# Editing a minibinder against methionine–tRNA ligase

The starting design is a helical minibinder of 63 residues, set against bacterial methionine–tRNA ligase. All structures here are models, and computation rather than measurement decides whether an edit strengthens binding, weakens it or leaves it alone.

Target sequence: MSNDLPKQAETRSAAETLSPSVDSSEIVNAGTPAIQAAAQQADEQIDIELFGRVKLRVGQIESAEKIEKSKKLLKLQVNLGPTYGKRQILAGISQFYQPEELVGRKIVVVANLKPAKLMGEESQGMLLAASNQDLSVLNLVDPGQDLEVGSEVR

Starting binder: SFSEASKAAYRMYVIRRGFGDIEEDADNMTEQDARDMQRNLREAFGPETADRFFNDWKAAKAQ

This is the structural model for those sequences.
Amino acid sequence: MSNDLPKQAETRSAAETLSPSVDSSEIVNAGTPAIQAAAQQADEQIDIELFGRVKLRVGQIESAEKIEKSKKLLKLQVNLGPTYGKRQILAGISQFYQPEELVGRKIVVVANLKPAKLMGEESQGMLLAASNQDLSVLNLVDPGQDLEVGSEVR
Amino acid sequence: SFSEASKAAYRMYVIRRGFGDIEEDADNMTEQDARDMQRNLREAFGPETADRFFNDWKAAKAQ
């Protein structure tokens, strides 16, 4: 039985159980006020309407390659189905996955994330992955093989 | 070179899009890449965090 799923909504910083009785000041003192504020907001409860504004889809990786400027980022071409189309998505997973093993894999993508540039490349979404606190283990969230590309994830 | 605050901000931002390490990426980061990241961090965490990151990057490139 796996109990490693975060119970806290939406962020790994919500699993700041590094020491529940430690003054959270040790974790809070690791960053600026803005970072501390963001971590505190990540722990807040949300309404189902807010979660519903995040559009998650089953995507299929069509190609993957390393980015020469970054040791950890991979550049993925991902099909998100008819509504969201094909996207370039950057993900810092190269220490855990080689590009060739990713081709054809179905993943879960945040399809309505604002685009951003990272290391000279545009990223038009974000895949979901689970990891432990020290980032020694990472697994892509797997929607299974029998769902159509573009299927909703709820 | 990079303050702990800048490392944390980069990690938090990049974790949500995957996993990265600024100290590994910085050598290959052009000024435009750093400005793009500054913009990303400003949107996510505000101007103080973004400007500290960019200043740390500049200091790291000067060495």
């Amino acid at each position: 039985m796996s109990n490693d799923l975060p119970k806290q909504a939406e962020t790994r910083s919500a699993a700041e159980t590094l020491s529940p009785s430690v003054d959270s000041s040790e974790i809070v003192n690791a960053g600026t006020p803005a970072i501390q504020a963001a971590a505190q907001q990540a722990d807040e409860q949300i309404d189902i309407e807010l979660f519903g504004r995040v559009k998650l889809r089953v995507g299929q990786i069509e190609s993957a390659e390393k980015i020469e400027k970054s040791k950890k980022l991979l550049k993925l071409q991902v099909n998100l189905g008819p509504t969201y189309g094909k996207r370039q998505i950057l993900a810092g997973i190269s220490q855990f996955y080689q590009p060739e093993e990713l081709v054809g894999r179905k993943i879960v993508v945040v399809a309505n994330l604002k685009p951003a540039k990272l290391m000279g490349e545009e990223s038009q979404g974000m895949l979901l992955a689970a990891s432990n606190q020290d980032l020694s283990v990472l697994n892509l969230v797997d929607p299974g093989q029998d769902l159509e590309v573009g299927s909703e994830v709820r | 070179s990079f303050s702990e605050a800048s490392k944390a901000a980069y990690r938090m931002y990049v974790i949500r899009r995957g996993f990265g390490d600024i100290e590994e990426d910085a050598d290959n980061m052009t000024e435009q890449d750093a400005r793009d990241m500054q913009r990303n961090l400003r949107e996510a965490f505000g101007p103080e965090t973004a400007d500290r990151f960019f200043n740390d990057w500049k200091a790291a490139k000067a060495q």

From the binder's first helix, Tyr13 rests on target Leu118, while Arg17 lies against target Leu113 and Met126 and hydrogen-bonds to the Lys114 backbone. In the following loop, binder Phe19 meets target Gly92, Leu135 and Leu138.

Binder Asp25, Met29 and Asp33 gather around target Met119. Asp33 also forms a salt bridge with target Lys69 and a hydrogen bond to the Gly120 backbone. Binder Asn28 and Asn40 hydrogen-bond to the backbones of target Lys69 and Lys117, respectively, and binder Asp36 leans on Lys117.

Each round edits the parent, meaning the best design so far.

## Round 1

Arg52→Ser is predicted to be neutral. This position in the binder's fourth helix makes no lasting target contact with either side chain, so although the pose shifts, there is apparently little to lose. The parent stays.

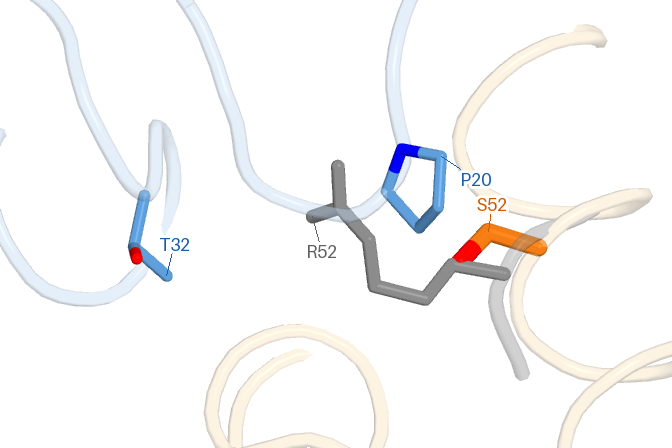
Arg52→Ser near target Pro20 and Thr32, with the old side chain in gray, the new one in orange and target residues in blue. The close-ups each come from a single predicted structure, whose polar contacts are dashed; a bond that most other predictions lack is treated as absent in the text.

## Round 2

Ala8→Gly/Glu43→Arg scores about level with the parent and is not kept. In the first helix, Gly8 gives up a faint contact with target Ile35. In the third, Arg43 settles against target Lys114, which Glu43 only brushes, and hydrogen-bonds to the Pro115 backbone. New contacts do not necessarily add up to a net gain.

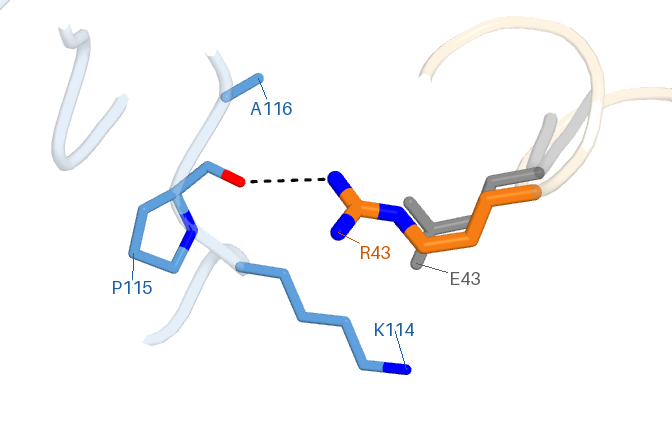
Glu43→Arg beside target Lys114, Pro115 and Ala116.

## Round 3

With Asp21→Asn/Asn28→Ala, predicted binding is essentially unchanged, and the parent stands. Binder loop residue 21 stops grazing target Lys72. Ala28, in the second helix, still touches target Lys69 but lacks the amide that bonds to its backbone, suggesting that this bond is dispensable here.

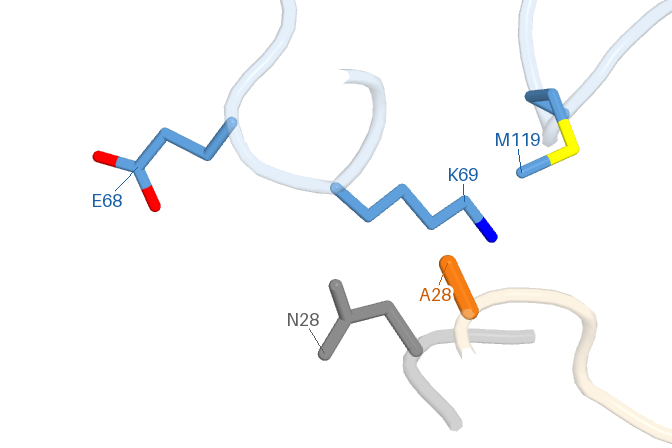
Asn28→Ala with target Glu68, Lys69 and Met119.

## Round 4

Asp33→Leu is predicted to be deleterious and is dropped. The variant cannot be placed reliably on the target. Leucine is close to aspartate in size, but it cannot pair with target Lys69 or accept a hydrogen bond from the Gly120 backbone, so the third helix probably loses a polar anchor.

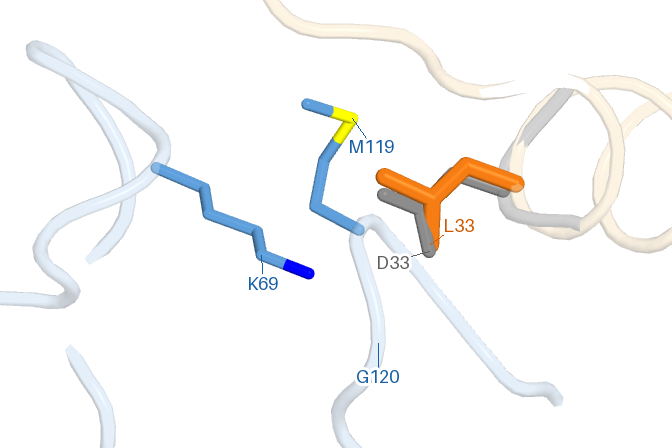
Asp33→Leu with target Lys69, Met119 and Gly120.

## Round 5

Phe45→Val comes out neutral by the score and is not adopted. The pose shifts, but neither the ring nor the smaller branched side chain holds a target contact from this third-helix position.

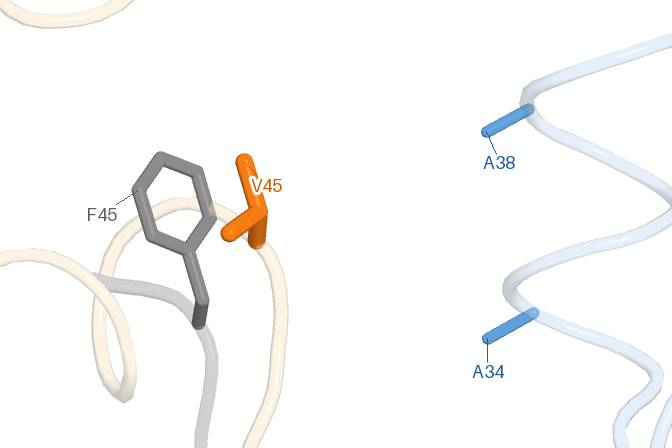
Phe45→Val near target Ala34 and Ala38.

## Round 6

The Arg16→Glu/Phe19→Leu variant is predicted to bind about as well as the parent, which stays. Binder Glu16 lies against target Met126, which Arg16 only skims. Leu19 retains target Leu135 and Leu138, adds Phe96 and makes a main-chain hydrogen bond with Gly92. This nonpolar patch seems to accept an aliphatic side chain as well as a ring.

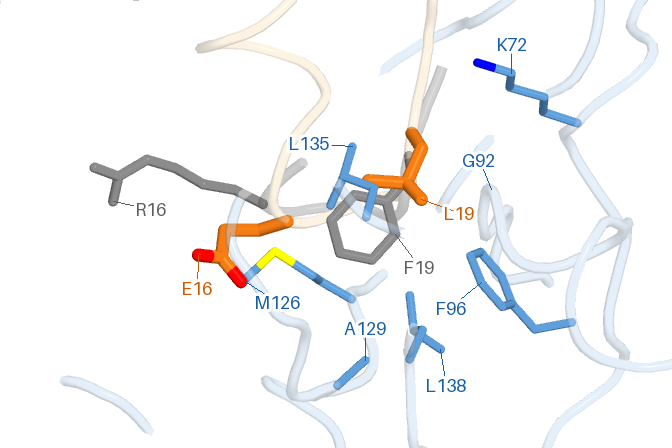
Arg16→Glu/Phe19→Leu among target Gly92, Phe96, Met126, Leu135 and Leu138.

## Round 7

For Glu24→Gln/Phe45→Tyr, the prediction is neutral, and neither edit is kept. Binder residue 24, in the second helix, only grazes target Lys71 and Lys72 whether charged or not. The added hydroxyl on binder residue 45 finds no stable partner on the target.

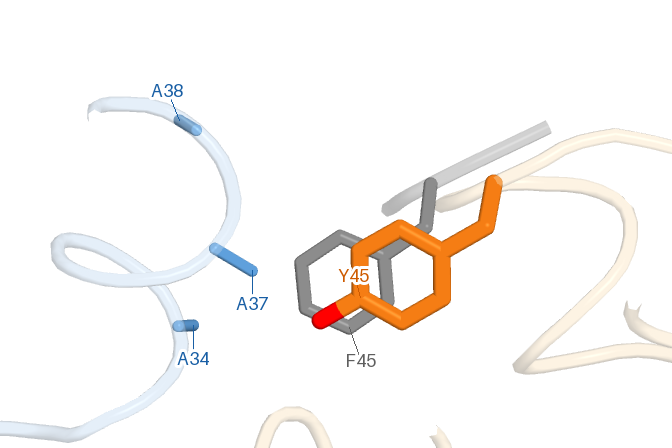
Phe45→Tyr near target Ala34, Ala37 and Ala38.

## Round 8

Asp21→Met/Asp25→Tyr is far inferior by the score and is discarded. In the parent, Asp21 sits at the edge of target Lys72 and Asp25 touches target Met119; the variant has no dependable pose. Losing two negative charges near a lysine-rich stretch could be responsible, as could the added bulk.

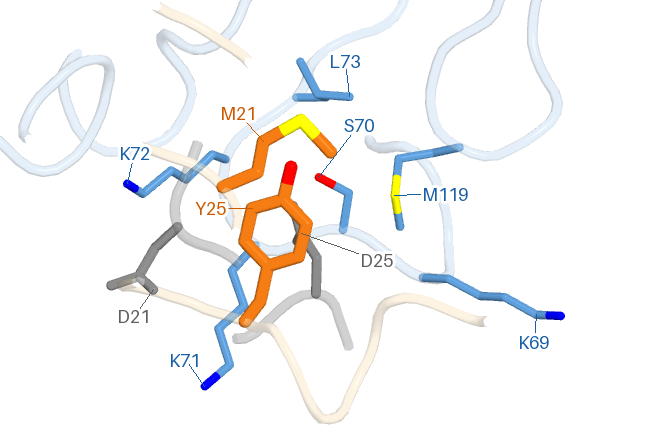
Asp21→Met/Asp25→Tyr with target Lys69, Lys71, Lys72 and Met119.

## Round 9

Asn28→Tyr/Asp33→Tyr is predicted to be strongly deleterious, so the parent remains. Both original side chains engage target Lys69, and with large rings in their place the model finds no convincing fit. Round 4 suggests that losing Asp33 accounts for at least part of the cost.

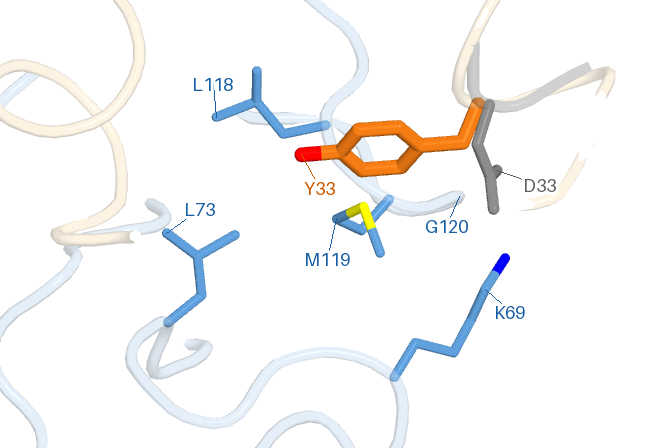
Asp33→Tyr, overlaid on the parent's pose, with target Lys69, Met119 and Gly120.

## Round 10

Arg52→Ala makes no appreciable difference to the score and is set aside. Like serine before it, alanine forms no persistent target contact, consistent with a binder position outside the interface.

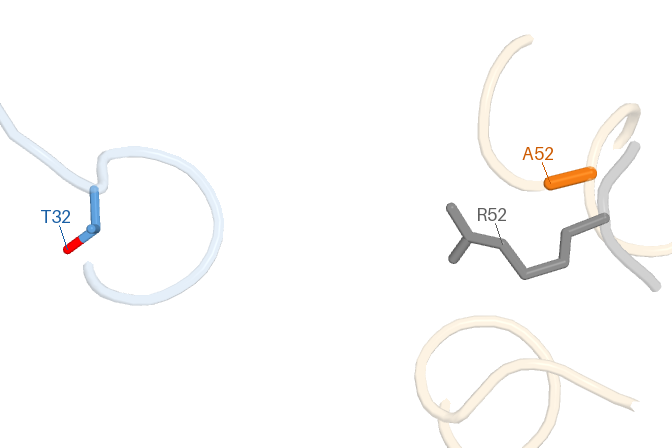
Arg52→Ala near target Thr32.

## Round 11

With Arg17→Tyr/Asn28→Asp, the design is predicted to bind much more tightly, and it becomes the parent. Tyr17 gives up arginine's contacts with target Leu113 and Lys114, lies against Leu118 and Met126, and makes a main-chain hydrogen bond with Gly92. An aromatic ring plausibly suits these nonpolar side chains better than a charged group does.

Asp28 stays against target Lys69 but loses the bond to its backbone. As the pose shifts, binder Arg16 reaches target Met126 and binder Asp25 pairs with target Lys72, while binder Tyr13 and Phe19 leave target Leu118 and Gly92, respectively. This round cannot divide the credit between the two edits.

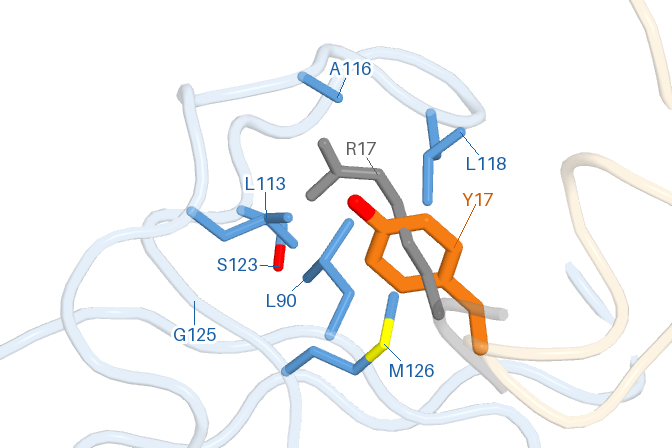
Arg17→Tyr among target Leu90, Leu113, Leu118 and Met126.

## Round 12

By the score, Asp33→Lys/Phe45→Met is far inferior to the new parent and is rejected. No trustworthy pose emerges. Binder position 45 has tolerated other edits, so suspicion falls on Lys33, which would put a positive charge beside target Lys69 in place of a salt bridge.

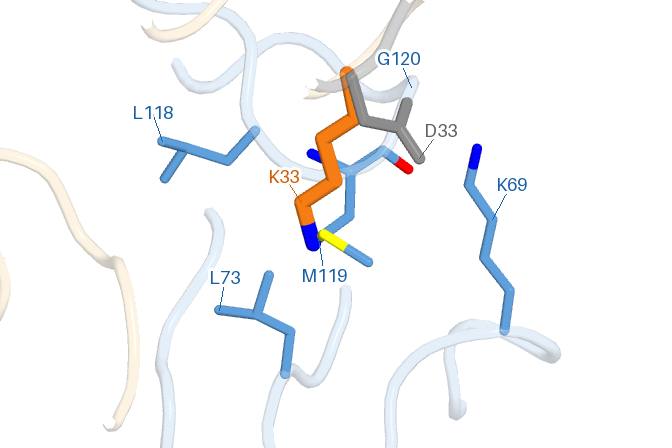
Asp33→Lys, overlaid on the parent's pose, with target Lys69, Met119 and Gly120.

## Round 13

The Arg11→Tyr/Asn40→Phe variant is predicted to bind much more weakly and is dropped. Its placement is uncertain. In the parent, Arg11 hardly reaches target Gln133, whereas Asn40 hydrogen-bonds to the target's Lys117 backbone. A phenyl ring cannot make that bond, a plausible cause, though neither edit is tested alone.

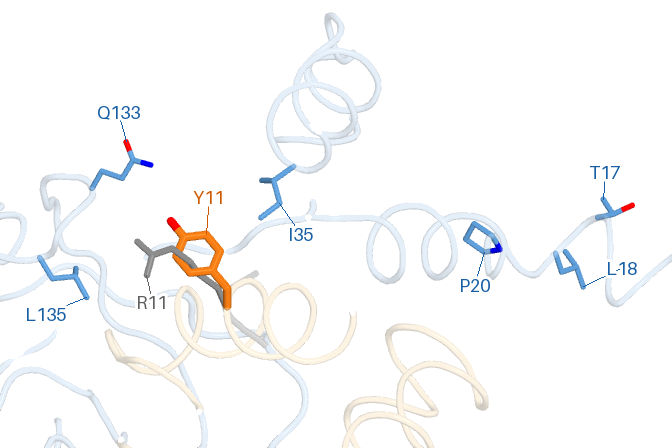
Arg11→Tyr near target Leu18, Ile35, Gln133 and Leu135.

## Round 14

Asp25→Glu/Asp33→Phe is predicted to be highly deleterious and goes no further. The binder adopts a different pose, in which Glu25 preserves the salt bridge with target Lys72. Phe33 touches target Leu118 and Met119 but loses the polar links to Lys69 and Gly120. Nonpolar contact appears to be a poor substitute for them.

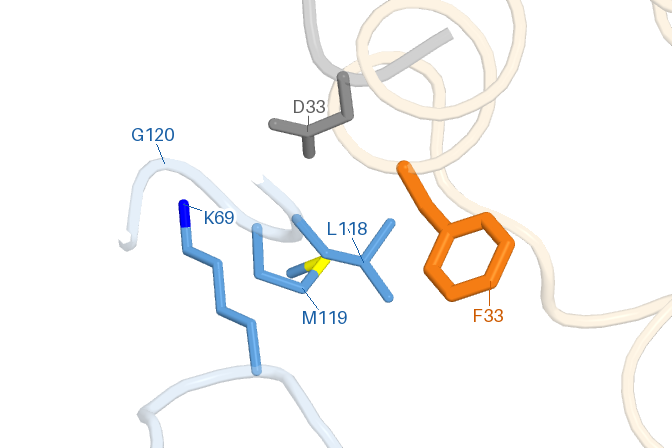
Asp33→Phe with target Lys69, Leu118, Met119 and Gly120.

## Round 15

Arg16→Lys/Tyr17→Leu gives a far inferior score, leaving the parent in place. Lys16 maintains the contact with target Met126. Leu17 keeps target Leu118 and the main-chain bond to Gly92, but no longer reaches Met126. The likeliest reading is that position 17 benefits from a ring broad enough to span both side chains, although Lys16 may contribute to the loss.

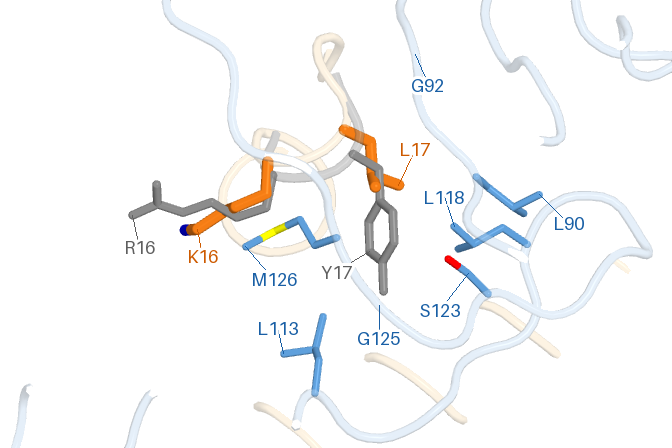
Arg16→Lys/Tyr17→Leu with target Gly92, Leu118 and Met126.

## Round 16

With Ile22→Thr, the design is predicted to bind more weakly, so isoleucine stays. Neither residue has a lasting target contact, yet the pose shifts and binder Tyr17 loses target Met126. Ile22 may support the interface indirectly from within the second helix.

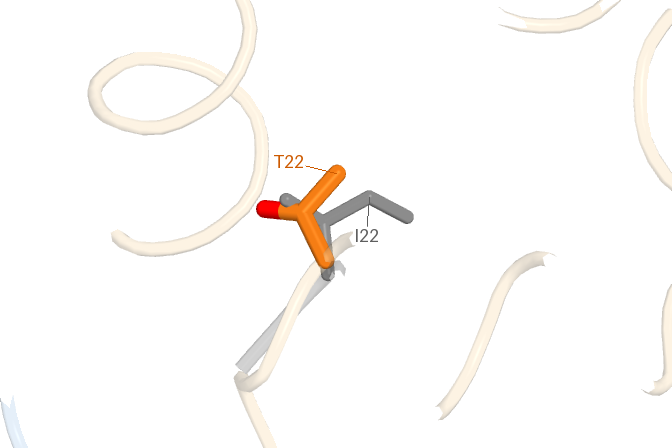
Ile22→Thr, with no target residue near enough to show.

## Round 17

Met12→Leu/Glu24→Tyr is inferior by the score and is not retained. In a different pose, binder Leu12 gains contacts with target Ile27 and Ile35, and binder Tyr24 meets target Met119. The salt bridge that Glu24 makes with target Lys72 in this parent disappears, and the new packing apparently fails to offset that loss or the rearrangement.

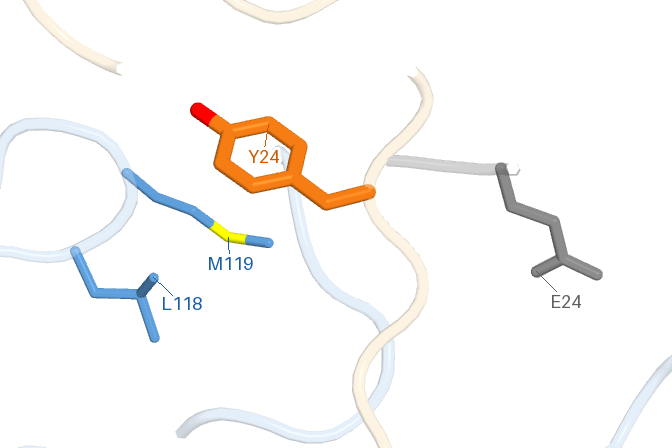
Glu24→Tyr with target Leu118 and Met119, the parent overlaid on the new pose.

## Round 18

Ile15→Glu/Asp28→Asn is predicted to be beneficial, and both edits are carried forward. Restoring Asn28 recovers the hydrogen bond to the target's Lys69 backbone. In the first helix, Glu15 gives up isoleucine's contact with target Leu135 and gains no steady replacement. Binder Glu24 switches from target Lys72 to Lys71, and binder Asp25 also loses its bridge to Lys72. The recovered bond may help, but it seemed dispensable in round 3, and the contacts do not settle which edit matters.

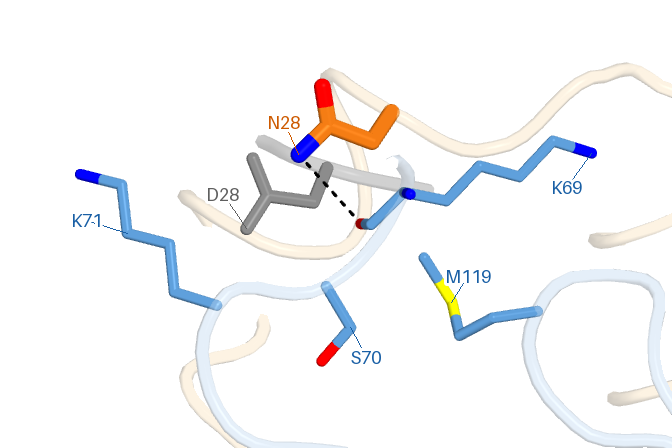
Asp28→Asn with target Lys69, Ser70, Lys71 and Met119.

## Round 19

Val14→Leu is superior by the score and is kept. Valine makes no consistent target contact from the first helix, whereas leucine, one carbon longer, reaches target Leu118. This probably extends the nonpolar patch covered by binder Tyr17. Meanwhile, binder Glu24 returns from target Lys71 to Lys72.

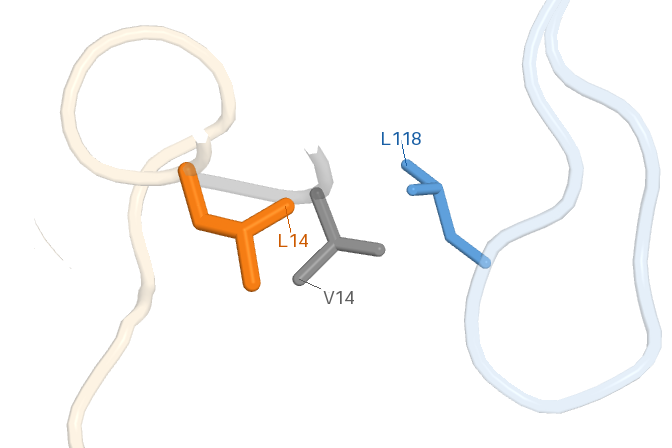
Val14→Leu beside target Leu118.

## The final design and what the target favors

The best design is the round 19 variant, which carries Val14→Leu/Ile15→Glu/Arg17→Tyr, with position 28 back at asparagine. It is predicted to bind much more tightly than the starting design, and its interface is modelled with confidence.

Final binder: SFSEASKAAYRMYLERYGFGDIEEDADNMTEQDARDMQRNLREAFGPETADRFFNDWKAAKAQ

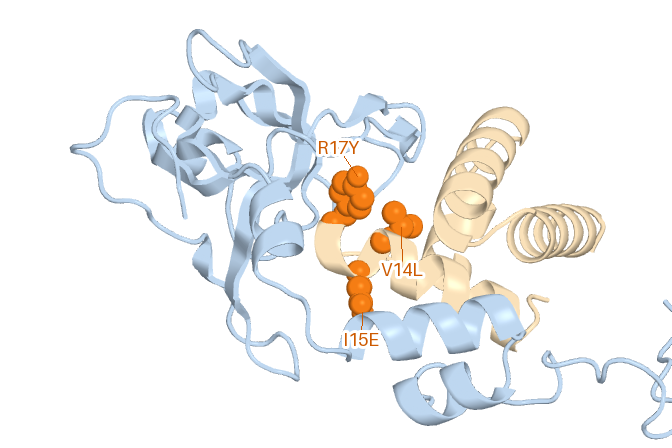
The final complex, with the target in pale blue, the binder in pale orange and side chains that differ from the start as orange spheres.

The predictions favor nonpolar cover for target Leu118 and Met126: tyrosine at binder position 17 spanning both, and leucine at 14 reaching Leu118. Binder Arg16 adds contact with Met126, and binder Phe19 ends up against target Lys72, Leu73 and Leu118. Isoleucine is preferred to threonine at binder position 22, despite making no steady contact itself.

Around that patch, they favor polar side chains matched to the target's lysines and exposed backbone. Binder Asp33 is the clearest case, tying together target Lys69, Met119 and Gly120; every variant that replaces it scores lower. Binder Asn28 and Asn40 bond to the target backbone at Lys69 and Lys117, while binder Glu24 and Glu43 pair with target Lys72 and Lys114.

Binder positions 45 and 52 appear tolerant but offer no predicted gain. The changes to avoid are losing Asp33, shrinking Tyr17, and putting bulky side chains at polar binder positions 21, 24, 25, 28 and 40, bearing in mind that all but the first of these warnings rest on paired edits.